The target, an Fe2OG dioxygenase domain-containing protein from Pseudomonadota: MKLSGDYHGEGYALLQGLITPATARELLGAVKASLDEVSTAAQDHMLDAAVLKRPTYAAYGPNHRVLSGFHWGLTPAVADLVQRELAPTYSYFRVYRGGDVCLVHSDREACEHSLSLTLGYSDGKPWPLDLSRRRLQGVEKTSADFGEDEYSAVSMNVGDAVLYQGIRYRHGRVTPNPNRWSAHIFLHWVDASGLFAGEAFARAPTRQAVDFDLA

The starting design, a 68-residue minibinder: MFRFRFSEDVRYELKKFGISPDELRRYYRITRRFLRRAKSFDDYVKALIDIGIRNSDFREFLKELERR

This is the structural model for those sequences.
């Protein structure tokens, strides 16, 4: 694994090869098997969100033990990278379809520290995660582009992760998904002694808080 | 130097789910030890996947992680 970027200074860090493509495929398979086993159609099927132009396939970690176990197991490693005591909040699995975008947005307080992990591309075409270089001073509206913001289009291969401050830097995926599908996991934490510690171990986030895309 | 400390808010949320502060401290100790012993981070993740498939609750997750 190769770490690059300035998480505290630029709001994100790239973790190239956090896992191998083979392990990413194994994890994707385990998530799919969990979806089939727990019959989560009412909660995990095509869901709308304010940051999506159309519904995407989604699943929440609290309903799937492999996601929860992965999230909790990663917590000490991410705490070491962030250099903070962290408490996990929730995790999320999402499959985008061909042509999908994620609008430019910021996240709610439960997402103080976030990790996006790419598990698979149907067509092997990396799809960037776009992150503003401007630290927010307040909440801003969801938009189709970054406007006057300079931003980084971070290329992500299968098994790559981005660790990012989604409440403080706007982000999205402004180019259309070049694959028929792409699959991703999102993991969230708060500073265990910080302003948002009350979000720790969130079980059932609100529709708005869960349905926004953290990519 | 990192220290894993939990705020009163975190302890309150844990109490609502029946997880004691001692269980959570044990969780961090065990996962850190396992992570430091792992041959690679990829092997650590493979172990988490296997444990997550096999176990249905937090206490069993911890027991299996500690056993490894």
């Amino acid at each position: 694994m190769k770490l690059s970027g300035d998480y505290h200074g630029e709001g994100y860090a790239l973790l190239q090869g956090l896992i191998t493509p083979a392990t990413a495929r194994e994890l994707l398979g385990a998530v799919k098997a969990s979806l089939d086993e727990v019959s989560t159609a009412a909660q995990d099927h095509m869901l709308d969100a304010a940051v999506l132009k159309r519904p995407t396939y989604a699943a929440y970690g609290p309903n799937h033990r492999v996601l929860s176990g992965f999230h909790w197991g990663l917590t000490p490693a991410v705490a070491d990278l962030v250099q903070r005591e962290l408490a996990p909040t929730y995790s999320y699995f999402r499959v985008y379809r061909g042509g999908d975008v994620c609008l430019v947005h910021s996240d709610r307080e439960a997402c103080e520290h976030s990790l996006s992990l790419t598990l698979g591309y149907s067509d092997g075409k990396p799809w960037p995660l776009d992150l503003s270089r401007r630290r927010l001073q307040g909440v801003e509206k969801t938009s189709a582009d970054f406007g006057e913001d300079e931003y980084s289009a971070v290329s992500m291969n299968v098994g790559d992760a981005v660790l990012y401050q989604g409440i403080r830097y706007r982000h999205g995926r402004v180019t259309p998904n070049p694959n028929r599908w792409s699959a991703h996991i999102f993991l969230h934490w708060v500073d265990a002694s910080g302003l948002f510690a009350g979000e720790a171990f969130a079980r059932a986030p609100t529709r708005q808080a869960v349905d926004f895309d953290l990519a | 130097m990192f220290r894993f400390r939990f705020s009163e808010d975190v302890r309150y949320e844990l109490k609502k789910f029946g997880i004691s502060p001692d269980e959570l401290r044990r969780y961090y100790r065990i996962t850190r030890r396992f992570l430091r012993r792992a041959k690679s981070f990829d092997d650590y993740v493979k172990a988490l996947i296997d444990i997550g498939i096999r176990n249905s609750d937090f206490r069993e997750f911890l027991k299996e992680l500690e056993r490894r």

The site is largely helical. The binder's third helix lies against target Thr23, Leu27, Phe70 and Gly73, and its second against Trp72, Pro76 and Asp80. Its opening loop runs past target Glu85, while its first helix faces a stretch that includes Ala192, Ala197 and Phe201.

All structures and binding effects here come from prediction, and none from laboratory measurement. Each step makes a change to the template, the best design so far, and is compared with it.

Q: What happens when binder phenylalanine 41 is changed to aspartate?

A: The design underperforms in silico, and the starting design remains the template. In the third helix, Phe41 rests on target Leu18, Leu74 and Ala77, whereas aspartate only grazes target Met1 and Leu18. The likely cost is that a short, charged side chain cannot cover a nonpolar patch as the ring does.

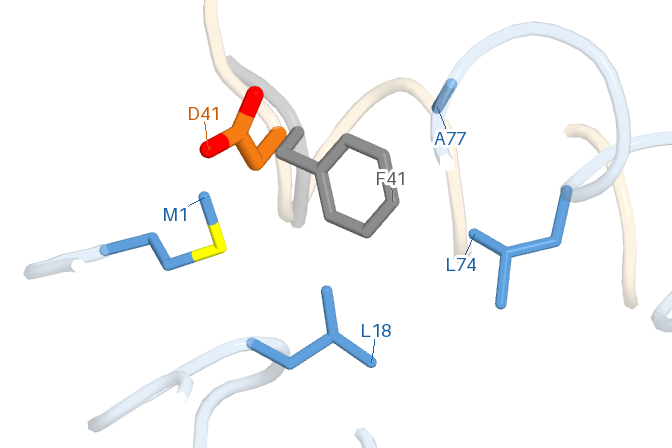
Phenylalanine 41 to aspartate near target Met1, Leu18, Leu74 and Ala77, with the old side chain gray, the new one orange and target residues blue. These views use one predicted model apiece and draw its polar contacts as dashes; the text counts only contacts that most of the models share.

Q: What does changing binder arginine 3 to leucine do?

A: The design scores about level with the template in the model, and the change is not kept. Arg3, in the opening loop, only brushes target Glu85, and leucine finds no lasting partner. Opposite charges can attract, but this pair seems to contribute little.

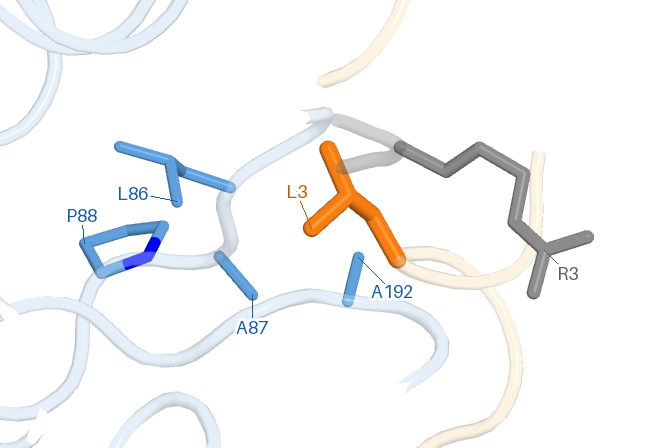
Arginine 3 to leucine, with the old binder laid onto the new pose, beside target Leu86, Ala87, Pro88 and Ala192.

Q: How does binder isoleucine 53 to valine fare?

A: Predicted binding is about the same, so isoleucine stays. Ile53, in the third helix, sits against target Ala30 and hydrogen-bonds through its backbone to target Arg65. Valine, one carbon smaller, hardly reaches Ala30, and the hydrogen bond is gone. Neither contact appears essential.

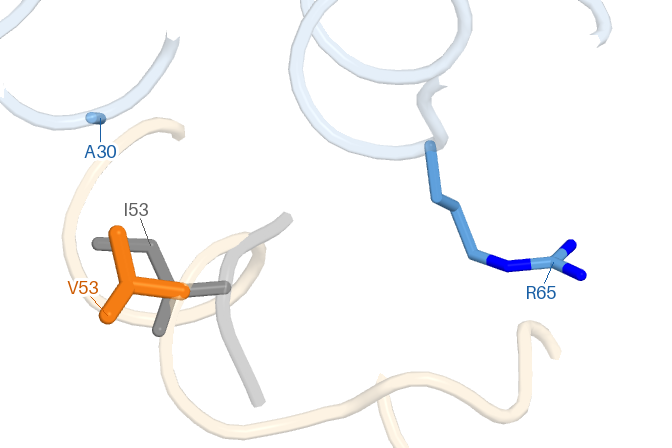
Isoleucine 53 to valine, near target Ala30 and Arg65.

Q: What follows from changing binder leucine 24 to tyrosine?

A: The modelled interaction gets stronger, and this design becomes the template. From the second helix, Leu24 only skims target Phe201. Tyrosine reaches target Trp72, Pro88 and Phe201, and its broad aromatic face plausibly fills space among these rings that leucine leaves open.

The binder also shifts. Its Phe4 now meets target Ala192, its Phe6 meets Phe201 and its Val10 meets Gly198, while its opening loop loses hydrogen bonds to Glu85 and Ala192. The benefit may include this repositioning.

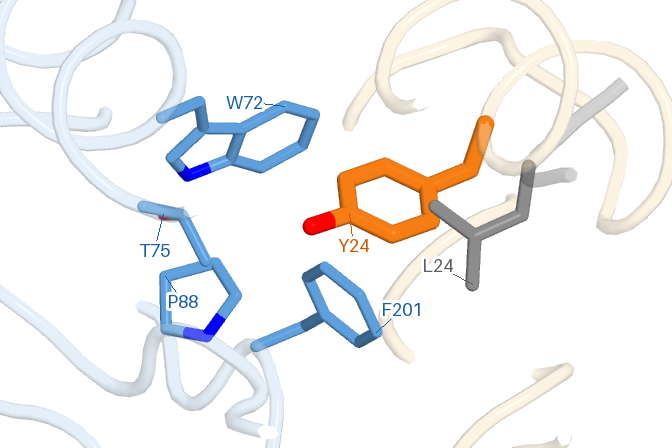
Leucine 24 to tyrosine, among target Trp72, Thr75, Pro88 and Phe201.

Q: What about binder methionine 1 to phenylalanine?

A: The design is neither a better nor a poorer predicted binder, and the Tyr24 template stands. Both side chains make only glancing contact with target Glu85. At the tip of the chain, the ring finds no nonpolar surface to cover.

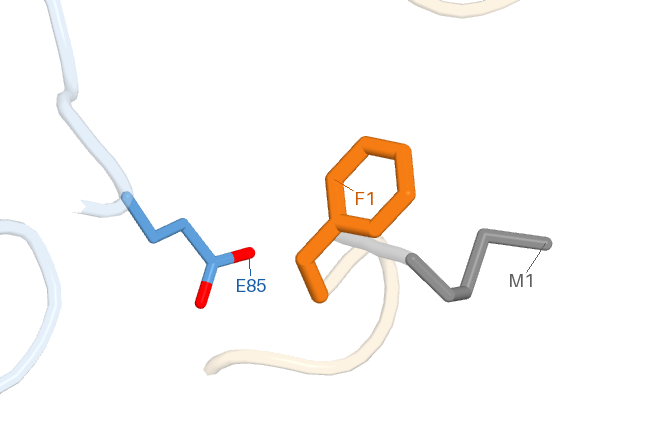
Methionine 1 to phenylalanine, near target Glu85.

Q: What is the effect of binder isoleucine 49 to tryptophan?

A: It performs much like the template in silico and is not carried forward. Ile49, in the third helix, leans on target Leu27. Tryptophan keeps that contact and extends to target Val31, Val66, Phe70 and Ile185. Salt bridges also form from binder Arg32 to target Asp80 and from binder Lys46 to target Glu26.

Meanwhile, binder Val45 leaves target Thr23, and binder Phe58 and Phe61 leave target Arg65. Gains and losses may cancel, though the contacts do not settle this. Touching more of the target is no guarantee of a better prediction.

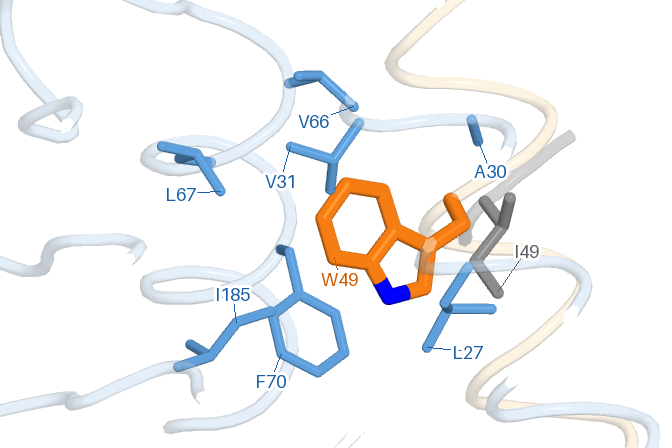
Isoleucine 49 to tryptophan, among target Leu27, Val31, Val66, Phe70 and Ile185.

Q: How does the design respond to binder arginine 32 to lysine?

A: The modelled interaction holds about steady, and arginine is retained. Both residues lie against target Pro76 from the second helix. Each offers a positive charge on a long hydrocarbon stem, which may be why they are interchangeable here.

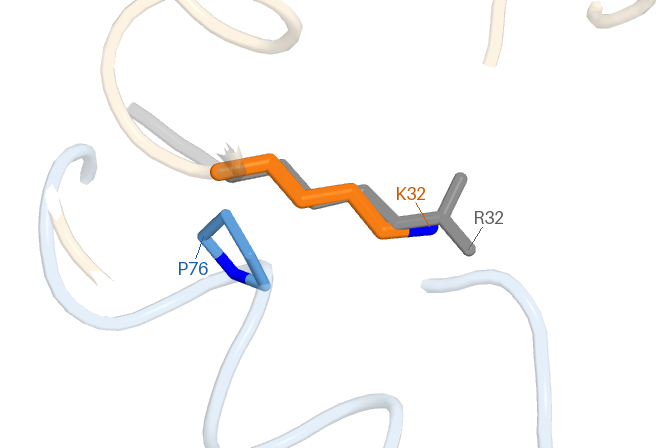
Arginine 32 to lysine, beside target Pro76.

Q: What comes of binder aspartate 42 to glutamate?

A: The two designs score alike in the model, leaving the template as it is. Asp42, in the third helix, hydrogen-bonds to the backbone of target Thr20 and to the side chains of Thr20 and Thr23. Glutamate preserves these bonds, although it no longer nestles against Thr23. The carboxylate seems to serve equally well at either length.

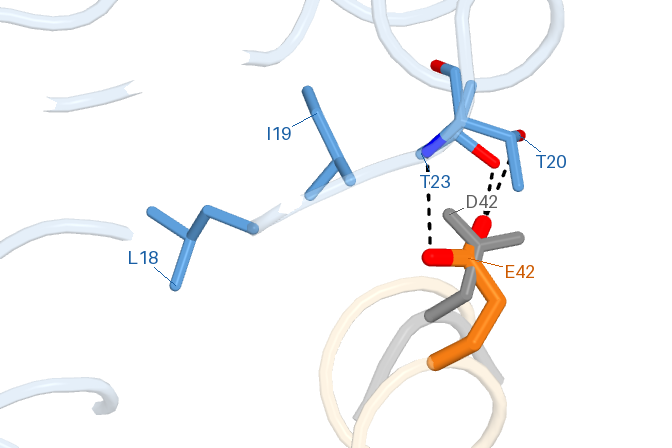
Aspartate 42 to glutamate, near target Leu18, Ile19, Thr20 and Thr23.

Q: What happens with binder tyrosine 24 to glutamine?

A: The result is a poorer predicted binder, so Tyr24 stays. The packing against target Trp72, Pro88 and Phe201 disappears, and glutamine merely brushes target Ala192. The pose moves, and new hydrogen bonds from binder Tyr27 to target Trp72 and Thr75 do not make up the difference. With both leucine and glutamine trailing tyrosine, the inference is that this spot suits a large aromatic side chain.

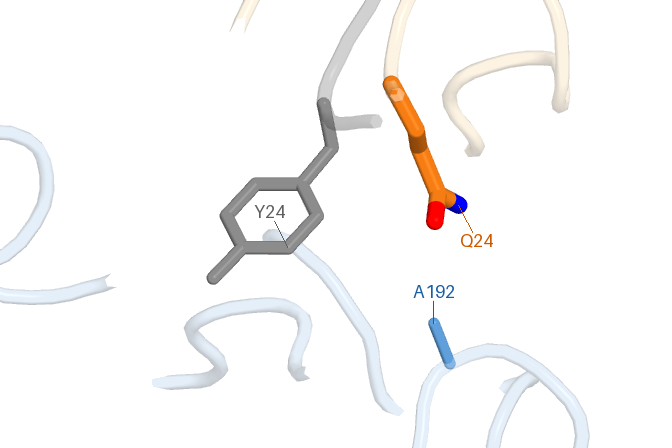
Tyrosine 24 to glutamine, with the old binder laid onto the new pose, near target Ala192.

Q: How does binder arginine 3 to serine turn out?

A: Predicted binding hardly moves, and the change is set aside. Serine, like arginine, makes only faint contact with target Glu85. Since charged, nonpolar and small polar residues all prove comparable here, the side chain at position 3 probably matters little.

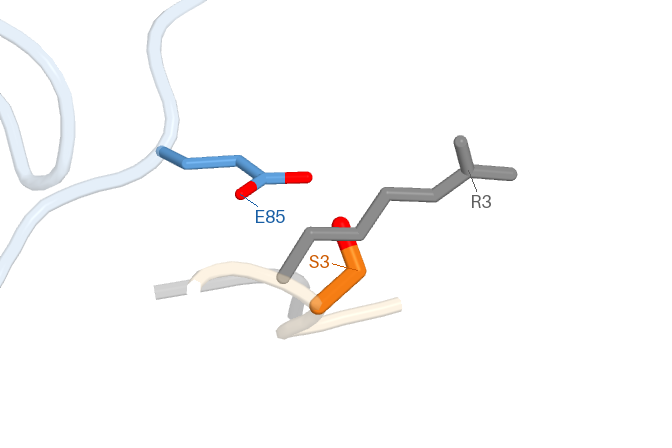
Arginine 3 to serine, near target Glu85.

Q: What does binder glutamate 13 to phenylalanine do?

A: It scores below the template in the model, and glutamate remains. Glu13, in the first helix, lies against target Phe201. Phenylalanine keeps that neighbour and adds target Pro62 and Arg203, while binder Lys16 and Phe17 pick up contacts around target Asn63, Arg65 and Ser68.

However, binder Phe4, Phe6 and Val10 lose their respective contacts with target Ala192, Phe201 and Gly198. The ring may draw the first helix into a less favorable position, but the contacts give no clear explanation.

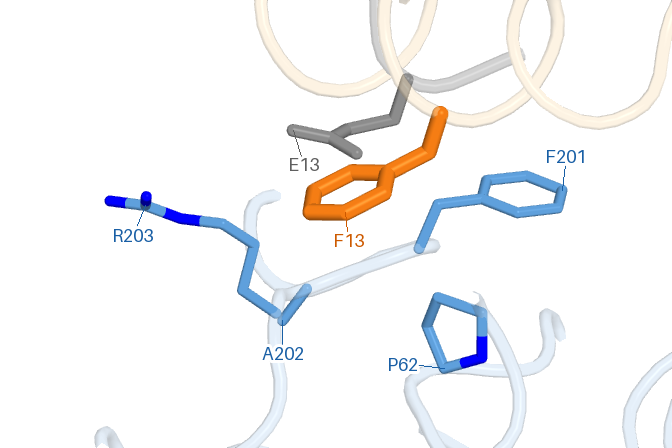
Glutamate 13 to phenylalanine, with the old binder laid onto the new pose, near target Pro62, Phe201, Ala202 and Arg203.

Q: What results from binder leucine 14 to arginine?

A: The design roughly matches the template in silico and is not adopted. Leu14, in the first helix, touches target Phe201, while arginine has no stable contact. The pose shifts, bringing binder Ile19 onto Phe201 and letting binder Tyr24 and Tyr27 hydrogen-bond to the backbones of target Leu86 and Trp72, which may compensate.

Binder Phe4, Phe6 and Val10 lose the same contacts as in the previous step, so those losses alone need not weaken a prediction.

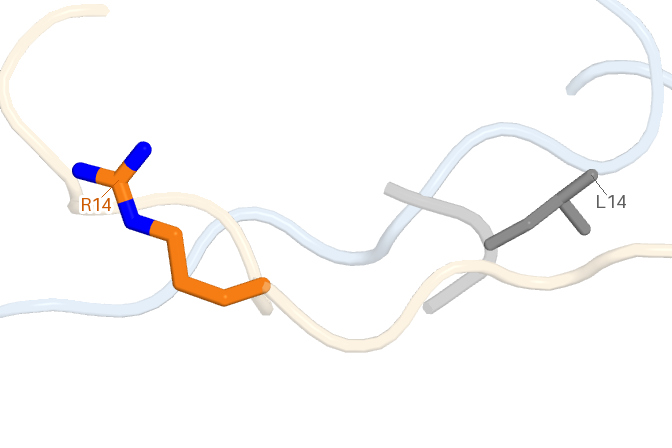
Leucine 14 to arginine, with the old binder laid onto the new pose and no target residue close enough to be drawn.

Q: What about binder isoleucine 19 to methionine?

A: The modelled interaction is essentially unaltered, and the template is too. From the loop after the first helix, either residue rests on target Trp72. They are nonpolar and similar in size, so they presumably do the same job.

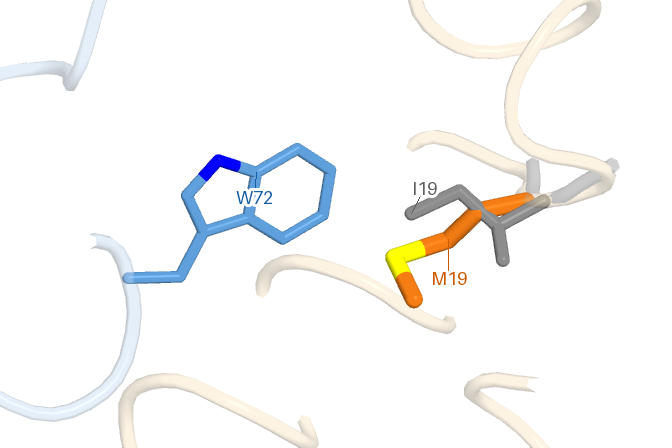
Isoleucine 19 to methionine, beside target Trp72.

Q: What follows from binder valine 10 to phenylalanine?

A: The design outperforms the template in silico by a wide margin and takes its place. Val10, in the first helix, contacts target Gly198, Ala200 and Phe201. Phenylalanine gives up Gly198, keeps the other two and reaches target Ala87 and Ala192. Small alanine side chains leave room for a ring, which likely buries a nonpolar surface too wide for valine to span.

Nearby, binder Arg5 gains a backbone hydrogen bond to target Ser193, and binder Glu13 moves from target Phe201 to Gly198.

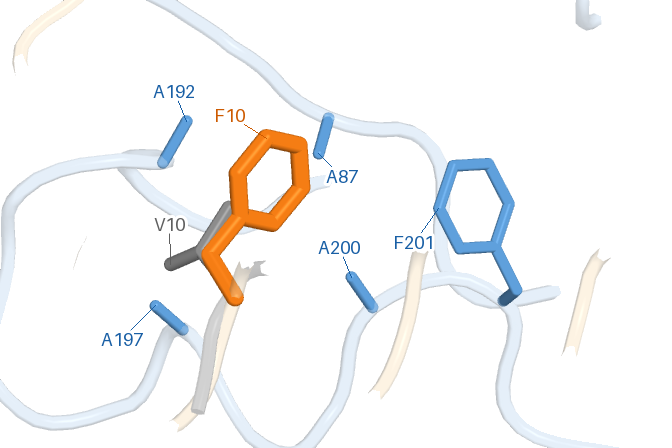
Valine 10 to phenylalanine, with the old binder laid onto the new pose, among target Ala87, Ala192, Ala197, Ala200 and Phe201.

Q: How does binder phenylalanine 10 to histidine fare?

A: The modelled interaction gets much weaker, so Phe10 is kept. Histidine abandons target Ala87, Ala192, Ala200 and Phe201 and lies against target Glu199 and Ala202 instead. The binder shifts, its Tyr12 engages target Pro62, Phe201 and Arg203, and its Arg5 loses the bond to target Ser193. Histidine is aromatic but smaller and more polar, which suggests that this site needs both bulk and hydrophobicity.

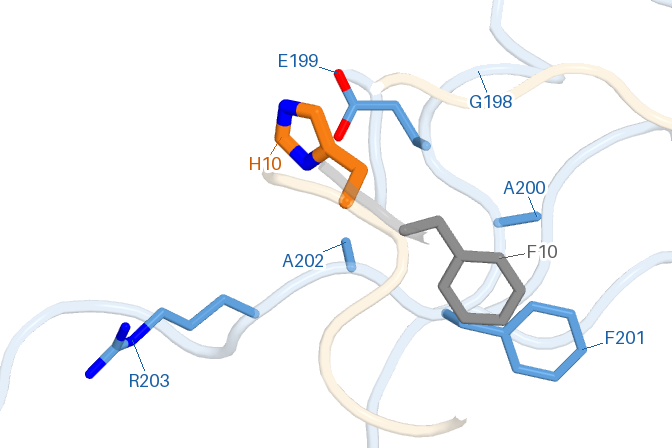
Phenylalanine 10 to histidine, with the old binder laid onto the new pose, beside target Gly198 through Arg203.

The best design carries leucine 24 to tyrosine and valine 10 to phenylalanine. It is a far better predicted binder than the start, and its interface is modelled with confidence.

Its sequence: MFRFRFSEDFRYELKKFGISPDEYRRYYRITRRFLRRAKSFDDYVKALIDIGIRNSDFREFLKELERR

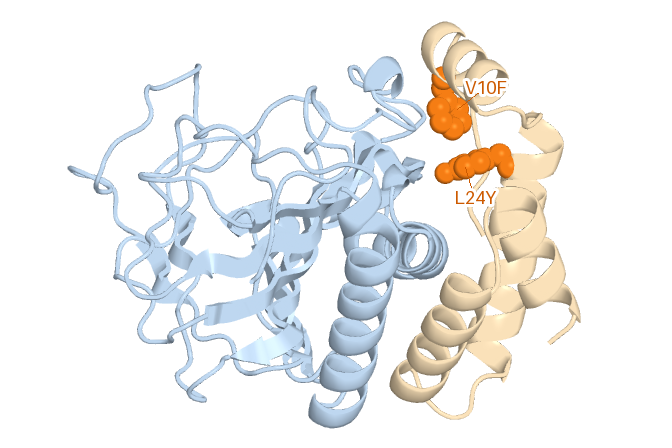
The whole final complex, with the target pale blue, the binder pale orange and the side chains that differ from the start as orange spheres.

What this target wants, as far as the predictions go, is well-placed aromatic packing. They favor phenylalanine at binder position 10, among target Ala87, Ala192, Ala200 and Phe201. They favor tyrosine at 24, which in the final model packs against target Ala87 and Phe201 and hydrogen-bonds to the Leu86 backbone. They also favor keeping binder Phe41 on target Leu18 and Leu74.

Around these, binder position 42 accepts either acidic residue opposite target Thr20 and Thr23, position 32 takes arginine or lysine, and 19, 49 and 53 tolerate the nonpolar alternatives tried. Binder Tyr27, Tyr28 and Tyr44 hydrogen-bond to the target backbone, and Val45 and Leu48 cover target Phe70, though no step tests them. The changes at binder positions 1, 3 and 14 make little predicted difference.

The predictions argue against polar or charged replacements for the rings at binder positions 10, 24 and 41, and against adding rings indiscriminately: a ring brings no gain at 1 or 49 and a loss at 13. They favor a ring most where it joins up the nonpolar surface around target Phe201.